# Shaping a minibinder against a DUF29 protein

The target, a DUF29 domain-containing protein from an Alphaproteobacteria bacterium: MPDGPRYEDDFYAWTQHQAEVLRTMPVSDNRFDREHVAEEIEDLGKSERDAVRSQIRRIIEHFLKLAYSPAQQPRFDWMHSISDARADLEDKLSPTLRRDVEAALERLYAQARRNATLSLRNFGEQGAAQAFPDECPYSLDEICQQDWYPISPGHDPQTEAK

The starting design, a 67-residue minibinder: MSEEGRELLREAIEVLERFARRHAGSEDAELARRLAEMLRVLARHKAARGSPEDLEFIRYLIREFAN

Predicted complex (target, then binder):
């Protein structure tokens, strides 16, 4: 059926498709502001996309702190933040938004890297931040996997072999 | 979502469906039917909100289709 995506399968895709339908369907006159309605529906989907992108950045930021910061005291808080972000992603990540994040991953990483750098500098750990990779070292699967956390390079033999 | 927002959604859906029945066969009736279906989906969506802007949008739909 050429009805487009169902909301149950992909809410983001559904919102964008409905906006397109509203913009292109025939109507008898211009009494109704179809463009305004299409924008409202479109914006609901975009808000969810932006939330997903934000949580991906948050996870990457905390991965970098876990992997490169020598600090031990805040590690529980960082893991907790990652867990919360993953739970939120589980509710929102759709097939279309997964592809969006994949296409944007290097840009999201660069943003997260800058944030992590500032965070470590505030704690006097500038040297650790200099070791952050230039390109994203994490796959989206690793970012989203509930039980997965990076280890410090060269510290844990169990995870280094992988 | 607030109880006020939920009640407005129900009213808007009813108004849209009534319009669609009253004007059956017209392009405007198809628009109204589609909008009602969209509002039903949004009422069930976990992230649905009742911001002042959302409520004013729903009131706009009620006004435009109430006749």
């Amino acid at each position: 059926m050429p009805d487009g995506p169902r909301y149950e399968d992909d809410f983001y895709a559904w919102t964008q498709h409905q906006a397109e339908v509203l913009r292109t369907m025939p109507v008898s006159d211009n009494r109704f502001d179809r463009e305004h309605v299409a924008e409202e529906i479109e914006d609901l989907g975009k808000s969810e996309r932006d939330a997903v992108r934000s949580q991906i950045r948050r996870i990457i930021e905390h991965f970098l702190k876990l992997a490169y910061s020598p600090a031990q005291q805040p590690r529980f808080d960082w893991m907790h933040s990652i867990s919360d972000a993953r739970a939120d992603l589980e509710d929102k990540l759709s097939p279309t938004l997964r592809r969006d994040v994949e296409a944007a991953l290097e840009r999201l990483y660069a943003q997260a890297r800058r944030n992590a750098t500032l965070s470590l500098r505030n704690f006097g750990e500038q040297g650790a931040a200099q070791a952050f990779p230039d390109e994203c070292p994490y796959s989206l699967d690793e970012i989203c996997q509930q039980d997965w956390y990076p280890i410090s390079p060269g510290h844990d033999p169990q995870t280094e072999a992988k | 979502m607030s109880e006020e927002g939920r009640e407005l959604l129900r009213e808007a859906i009813e108004v849209l469906e009534r319009f669609a029945r009253r004007h059956a066969g017209s392009e405007d009736a198809e628009l109204a039917r589609r909008l009602a279906e969209m509002l039903r989906v949004l009422a069930r969506h976990k992230a649905a909100r009742g911001s002042p802007e959302d409520l004013e949008f729903i009131r706009y739909l009620i006004r435009e289709f109430a006749n």

The site centered on a hydrophobic patch of the target's helices, including Phe11, Trp14, Leu22 and Leu44, bordered by acidic residues such as Glu40 and by a loop carrying Val27 and Phe32. The binder faced it mainly with its second and third helices.

All structures and outcomes here were computed, and none has been tested experimentally. Each variant was built on and compared with the best design so far, called the template.

## The acidic edge and the hydrophobic patch

The first variant combined R40K in helix 2 with E53R in helix 3. Neither of the binder's original residues had a steady hold on the target. The pair was predicted to render the binder more potent, and this variant became the template. Lys40 remained out of contact, while Arg53 formed salt bridges with the target's Glu40 and Asp43. Trading a negative charge for a positive one beside those acids was the likeliest explanation, although neither substitution was tested alone.

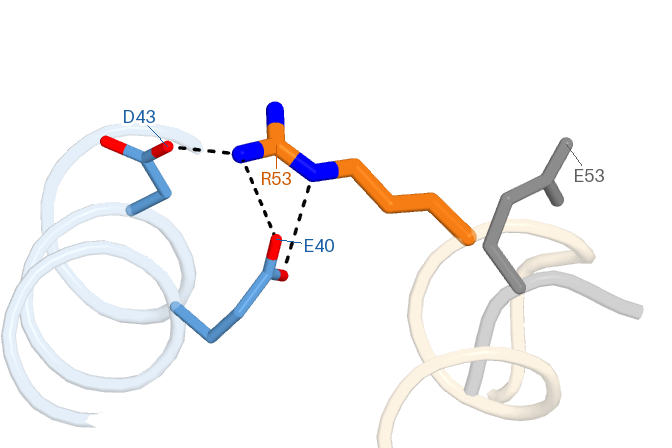
E53R beside the target's Glu40 and Asp43, with the old side chain in gray, the new one in orange and target residues in blue. In every panel, a dashed line is a polar contact in that particular model; a bond that most other predictions lack is treated as absent in the text.

L42Y changed a helix 2 leucine that rested against the target's Phe11 and Leu44. The predicted effect was weaker binding. Tyrosine kept the Leu44 contact but lost Phe11, suggesting that a rigid ring with a polar tip fitted this greasy spot less well than leucine.

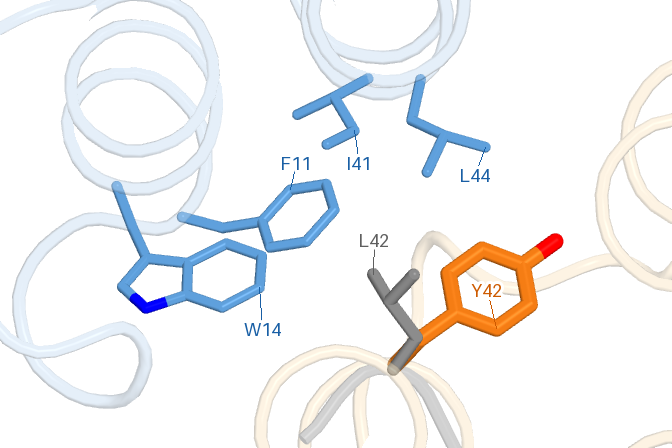
L42Y among the target's Phe11, Trp14, Ile41 and Leu44.

L42R replaced the same leucine between the target's Phe11 and Leu44. Carrying it, the binder was expected to be far weaker than the template, and it had no reliable modelled position on the target. Burying a charge among hydrophobic side chains is costly, which may explain why arginine fared even worse than tyrosine.

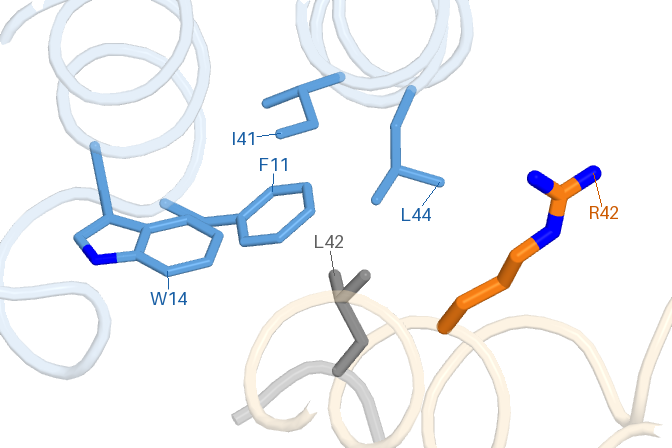
L42R with the target's Phe11, Trp14, Ile41 and Leu44.

## The two ends of helix 2 and the surface between

E27D shortened a binder glutamate that lay against the target's Pro26 and Val27 and hydrogen-bonded to the backbone of Ser28. It rendered the binder neither more nor less potent in the prediction. Aspartate retained only the Val27 contact, so the other interactions apparently contributed little.

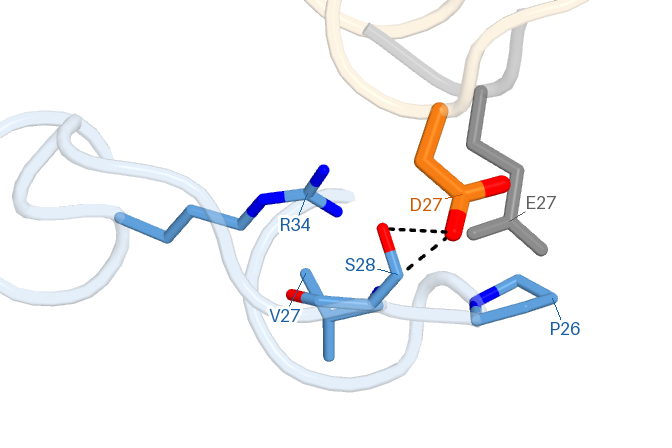
E27D near the target's Pro26, Val27, Ser28 and Arg34.

H45V altered the binder loop just after helix 2, where His45 touched the target's Tyr7 and Phe11 and hydrogen-bonded to Glu48. Binding was expected to weaken, and the complex could no longer be modelled with confidence. Valine is short and has no side-chain hydrogen bond donor, so it probably could not serve both the aromatic rings and the acid.

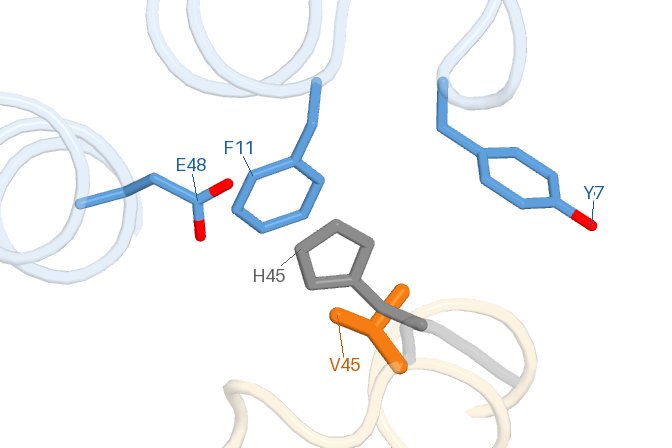
H45V beside the target's Tyr7, Phe11 and Glu48.

M38T came in the middle of helix 2, where methionine reached the target's Trp14, Gln18, Leu22 and Ile41. With it, the binder was modelled as weaker than the template. Threonine held on to Trp14 and Ile41 only, and contacts around the target's Phe32 were reshuffled. Its hydroxyl may have been poorly accommodated in such nonpolar surroundings.

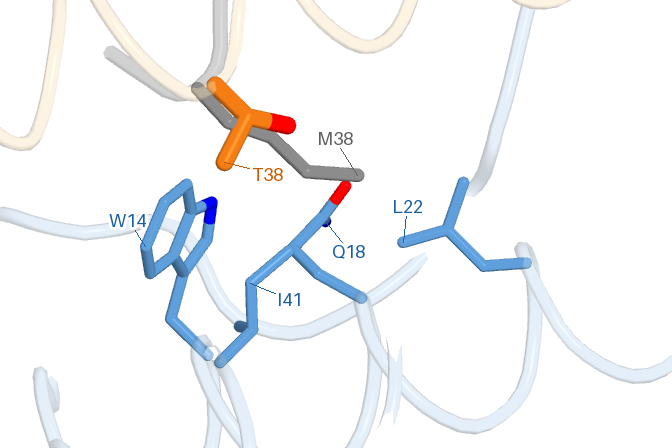
M38T among the target's Trp14, Gln18, Leu22 and Ile41.

A47S and R49E were made together in the binder's loop. Ala47 had leaned on the target's Lys92, and Arg49 had hydrogen-bonded to the target's Ser47. The pair left predicted potency about where it was. The new serine still touched Lys92, while Glu49 found no lasting partner. A small residue seemed sufficient at 47 and the hydrogen bond dispensable, though opposing effects could have cancelled.

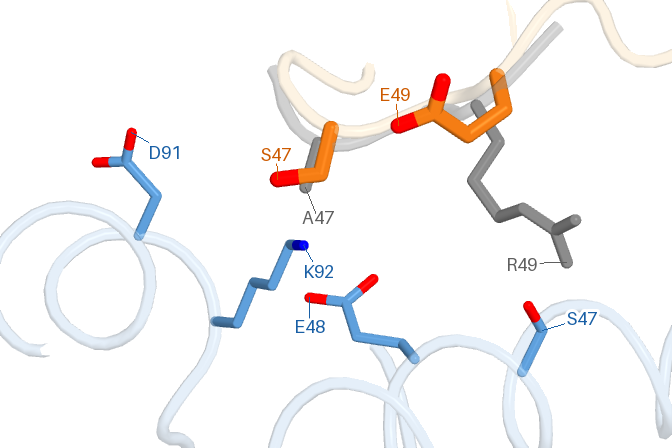
A47S and R49E near the target's Ser47, Glu48, Asp91 and Lys92.

D28F replaced a binder aspartate that touched the target's Phe32 and sat close to the like-charged Asp29. The computed effect was a loss of binding strength. Phenylalanine lay against the target's Val27, Asp29 and Phe32, but the binder's Phe19 lost Phe32, and its Glu27 shifted from Pro26 toward Asp29. The ring may have disturbed the fit against this loop and merely passed the charge repulsion to a neighbor.

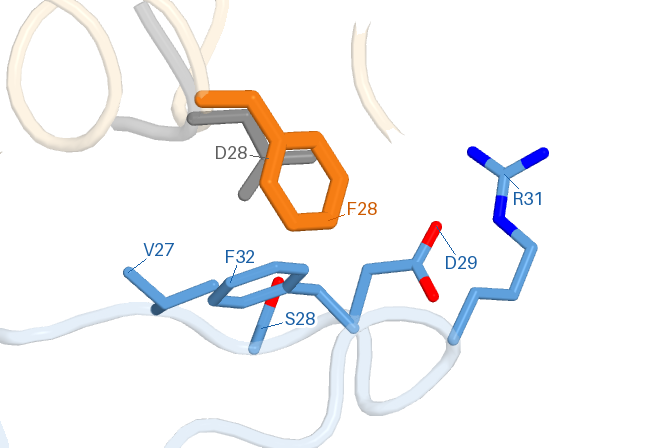
D28F with the target's Val27, Ser28, Asp29, Arg31 and Phe32.

L35W enlarged a helix 2 residue that sat against the target's Leu22. Carrying the tryptophan, the binder was predicted to be much weaker than the template, and no convincing bound arrangement emerged. The indole was plausibly too large for the space leucine had occupied.

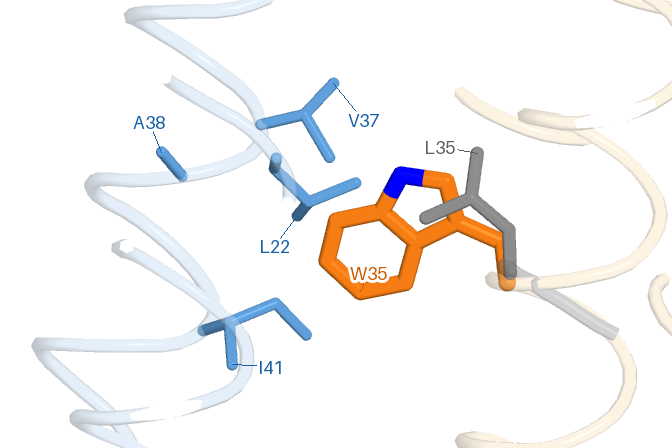
L35W, with the variant laid onto the earlier design's pose, near the target's Leu22, Val37, Ala38 and Ile41.

M38V returned to the methionine spanning the target's Trp14, Gln18, Leu22 and Ile41. It rendered the binder more potent in the prediction and was carried forward in the new template. Valine touched all of these but Leu22, which the binder's Arg34 picked up along with a hydrogen bond to Gln18. Some contacts near the other end of the helix were lost. Valine and threonine are nearly the same shape, so their opposite outcomes suggested that this position favored a compact, fully nonpolar side chain.

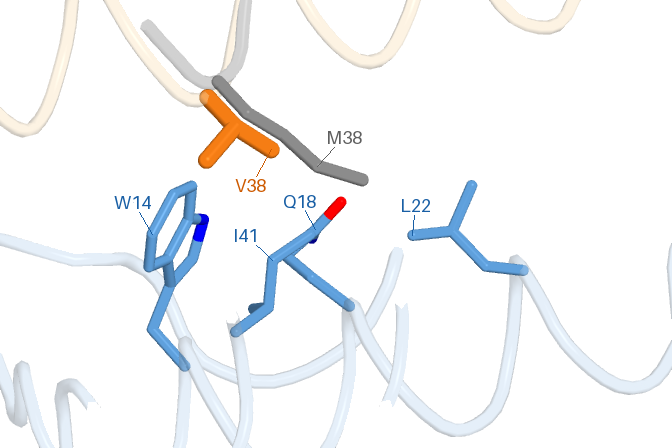
M38V among the target's Trp14, Gln18, Leu22 and Ile41.

## The binder's loop and helix 3

The next variant joined H45M with F57Y. The binder's His45 had touched the target's Phe11 and hydrogen-bonded to Glu48, while Phe57 in helix 3 had covered Val37, Glu40 and Ile41. The predicted effect was far weaker binding, and the binder's placement became uncertain. Methionine could not replace the bond to Glu48, and tyrosine may have pushed a hydroxyl into a close-fitting spot. Either or both could have been responsible.

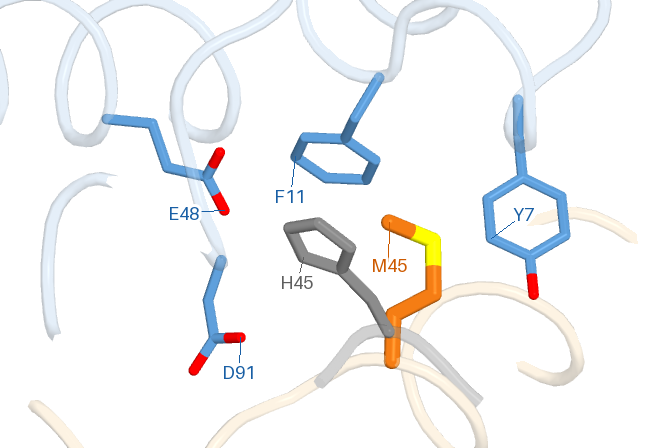
H45M, with the variant laid onto the earlier design's pose, near the target's Tyr7, Phe11, Glu48 and Asp91.

A47M lengthened the loop alanine that adjoined the target's Asp91 and Lys92. With it, the binder was expected to be weaker than the template. Methionine touched Lys92 and Glu48, while the binder's His45 no longer packed against Glu48. Since serine had been tolerated in the earlier pair, the longer chain may have crowded this charged corner.

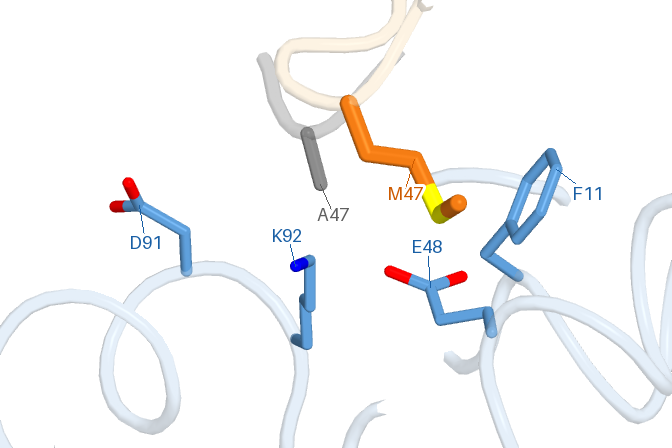
A47M with the target's Phe11, Glu48, Asp91 and Lys92.

Y60I replaced a helix 3 tyrosine that rested on the target's His36. It was predicted to render the binder far less potent. Isoleucine made no persistent contact, and the binder's Leu35 and Leu61 met the target's Phe32 in place of its Phe19 and Asp28. Tyrosine's reach may have helped seat the binder, though the contacts alone did not explain so large a drop.

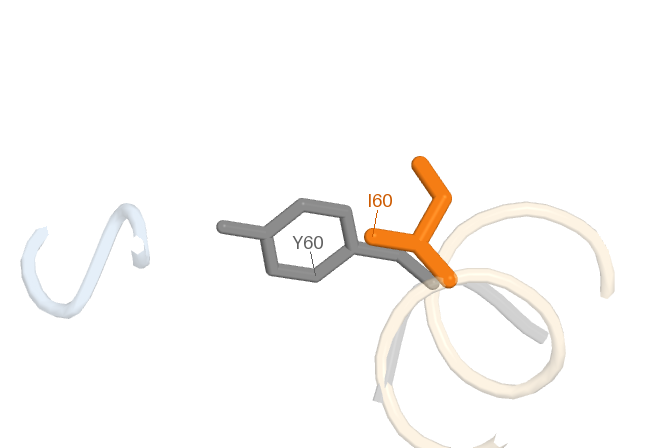
Y60I, with the old binder laid onto the new pose and no target residue close enough to be drawn.

R53H changed the binder arginine that formed salt bridges with the target's Glu40 and Asp43. Binding was expected to be neither stronger nor weaker. Histidine lay against Glu40 and hydrogen-bonded to it. Because histidine is mostly uncharged at neutral pH, a hydrogen bond donor seemed to be enough here.

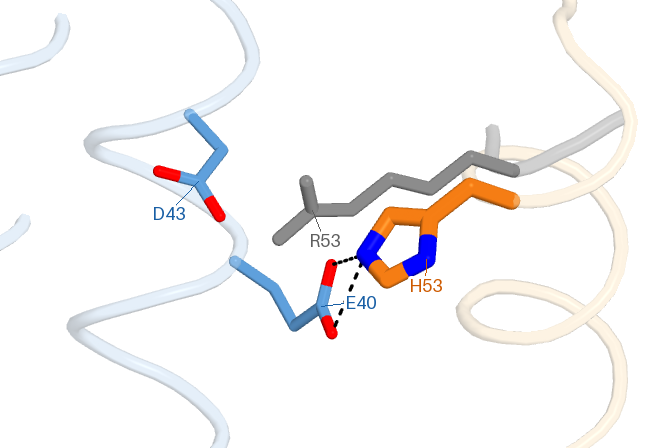
R53H beside the target's Glu40 and Asp43.

## Around Leu22, then the charged rim

R34F replaced a helix 2 arginine that lay across the target's Val21 and Leu22 and hydrogen-bonded to Gln18. Carrying it, the binder was predicted to be stronger than the template, and this variant took over that role. The ring nestled against Gln18, Val21, Leu22 and Met25, while the binder's Leu31 gained the target's Val27 and its Leu35 gained Phe32. Covering this largely hydrophobic surface apparently outweighed the lost hydrogen bond.

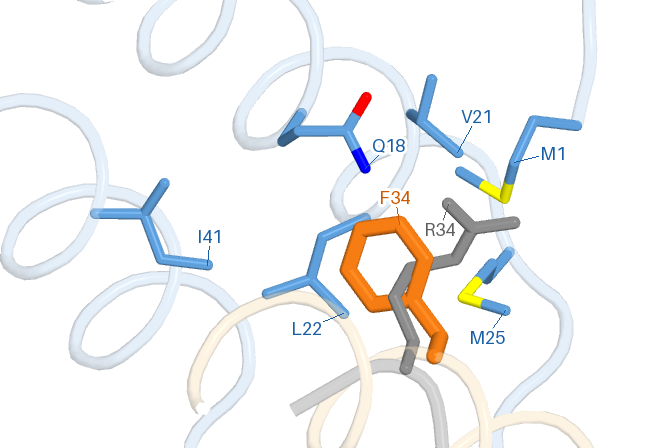
R34F among the target's Met1, Gln18, Val21, Leu22, Met25 and Ile41.

R53K revisited the arginine paired with the target's Glu40 and Asp43. It rendered the binder no more or less potent in the prediction, so arginine stayed. Lysine preserved the salt bridges, again suggesting that a suitable partner for the acids mattered more than exact shape.

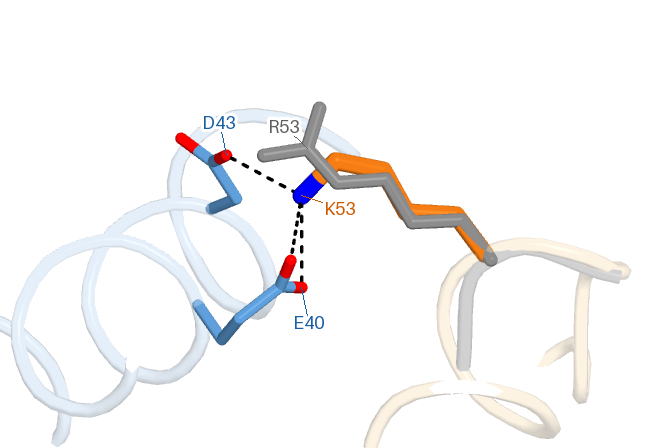
R53K beside the target's Glu40 and Asp43.

K46R exchanged a binder loop lysine that leaned on the target's Asp91 and formed a salt bridge with it. The computed effect on binding was negligible. Arginine kept the salt bridge without the close packing, so either positive side chain appeared to serve.

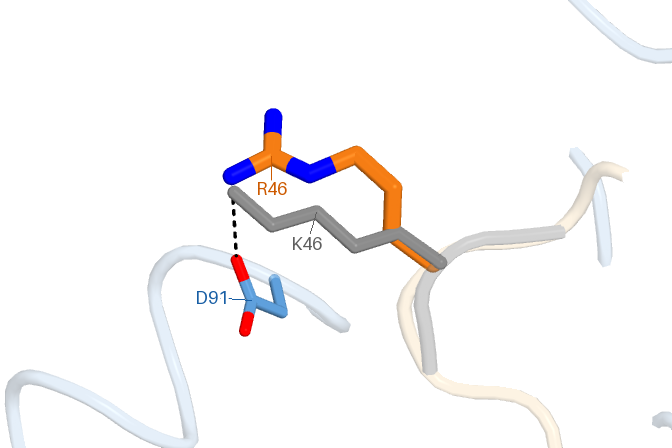
K46R next to the target's Asp91.

H45R replaced the histidine that touched the target's Phe11 and hydrogen-bonded to Glu48. With it, the binder was expected to bind about as well as the template, which kept its histidine. Arginine still lay against Phe11 and formed a salt bridge with Glu48. Unlike valine or methionine, it could engage both the ring and the acid, which may explain why it was tolerated.

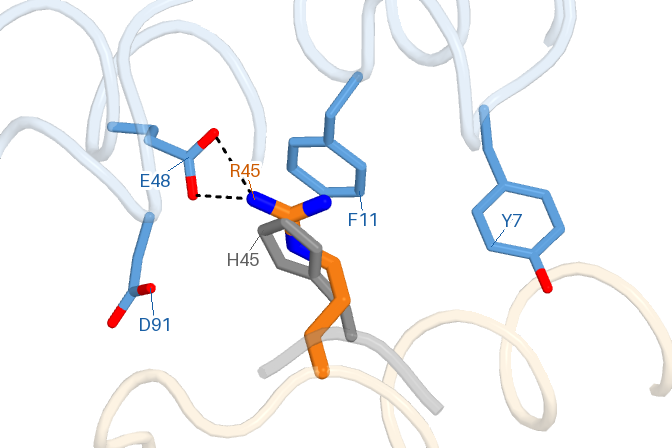
H45R with the target's Tyr7, Phe11, Glu48 and Asp91.

## Pro26 and the aromatic cluster

E27Y and V41W were introduced together in helix 2. The binder's Glu27 had touched the target's Pro26 and hydrogen-bonded to Ser28, while Val41 had sat among Tyr7, Phe11 and Trp14. The pair was predicted to render the binder far less potent. Tyr27 kept only Pro26, Trp41 lost Phe11, and the binder's Asp28 and Leu31 gave up some contact with the target's loop. Tryptophan may have been too bulky for the aromatic cluster, but its effect could not be separated from the tyrosine's.

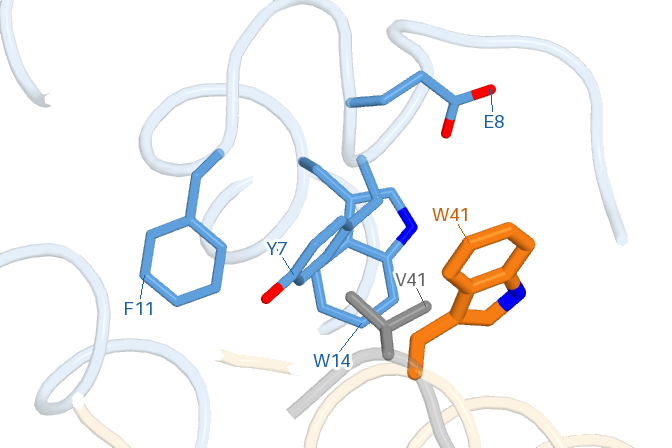
V41W near the target's Tyr7, Glu8, Phe11 and Trp14.

## What this target wants

The best design carried R34F, M38V, R40K and E53R. It was predicted to bind far more strongly than the starting design, with a confidently modelled interface.

Its sequence: MSEEGRELLREAIEVLERFARRHAGSEDAELARFLAEVLKVLARHKAARGSPRDLEFIRYLIREFAN

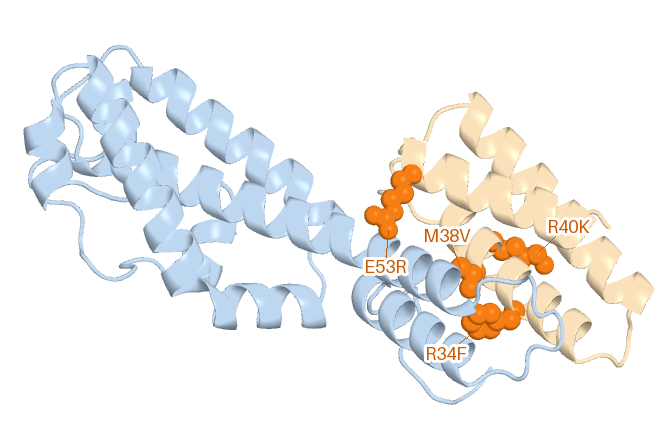
The final complex, with the target in pale blue, the binder in pale orange and side chains that differ from the start as orange spheres.

The predictions favored a closely fitted hydrophobic face on the binder's helix 2. That meant phenylalanine at 34 over the target's Val21, Leu22 and Met25, valine at 38 against Trp14 and Ile41, and leucines at 35 and 42 meeting Phe32 and Leu44. The binder's Leu31 and Val41 completed this face. On helix 3, the predictions favored keeping Tyr60, which ended up against the target's Phe32 and Val37, alongside the binder's Phe57.

Around the rim, they favored partners for the target's acids: histidine or arginine at binder position 45 for Glu48, lysine or arginine at 46 for Asp91, and arginine, lysine or histidine at 53 facing Glu40. Position 47 did best when small.

The changes to avoid, by these predictions, were added bulk at binder positions 28, 35, 42 and 47, a hydroxyl at 38, a charge at 42, a purely hydrophobic residue at 45 and a short aliphatic one at 60. Tryptophan at 41, tyrosine at 27 or 57 and methionine at 45 remained suspect, having been tried only in pairs.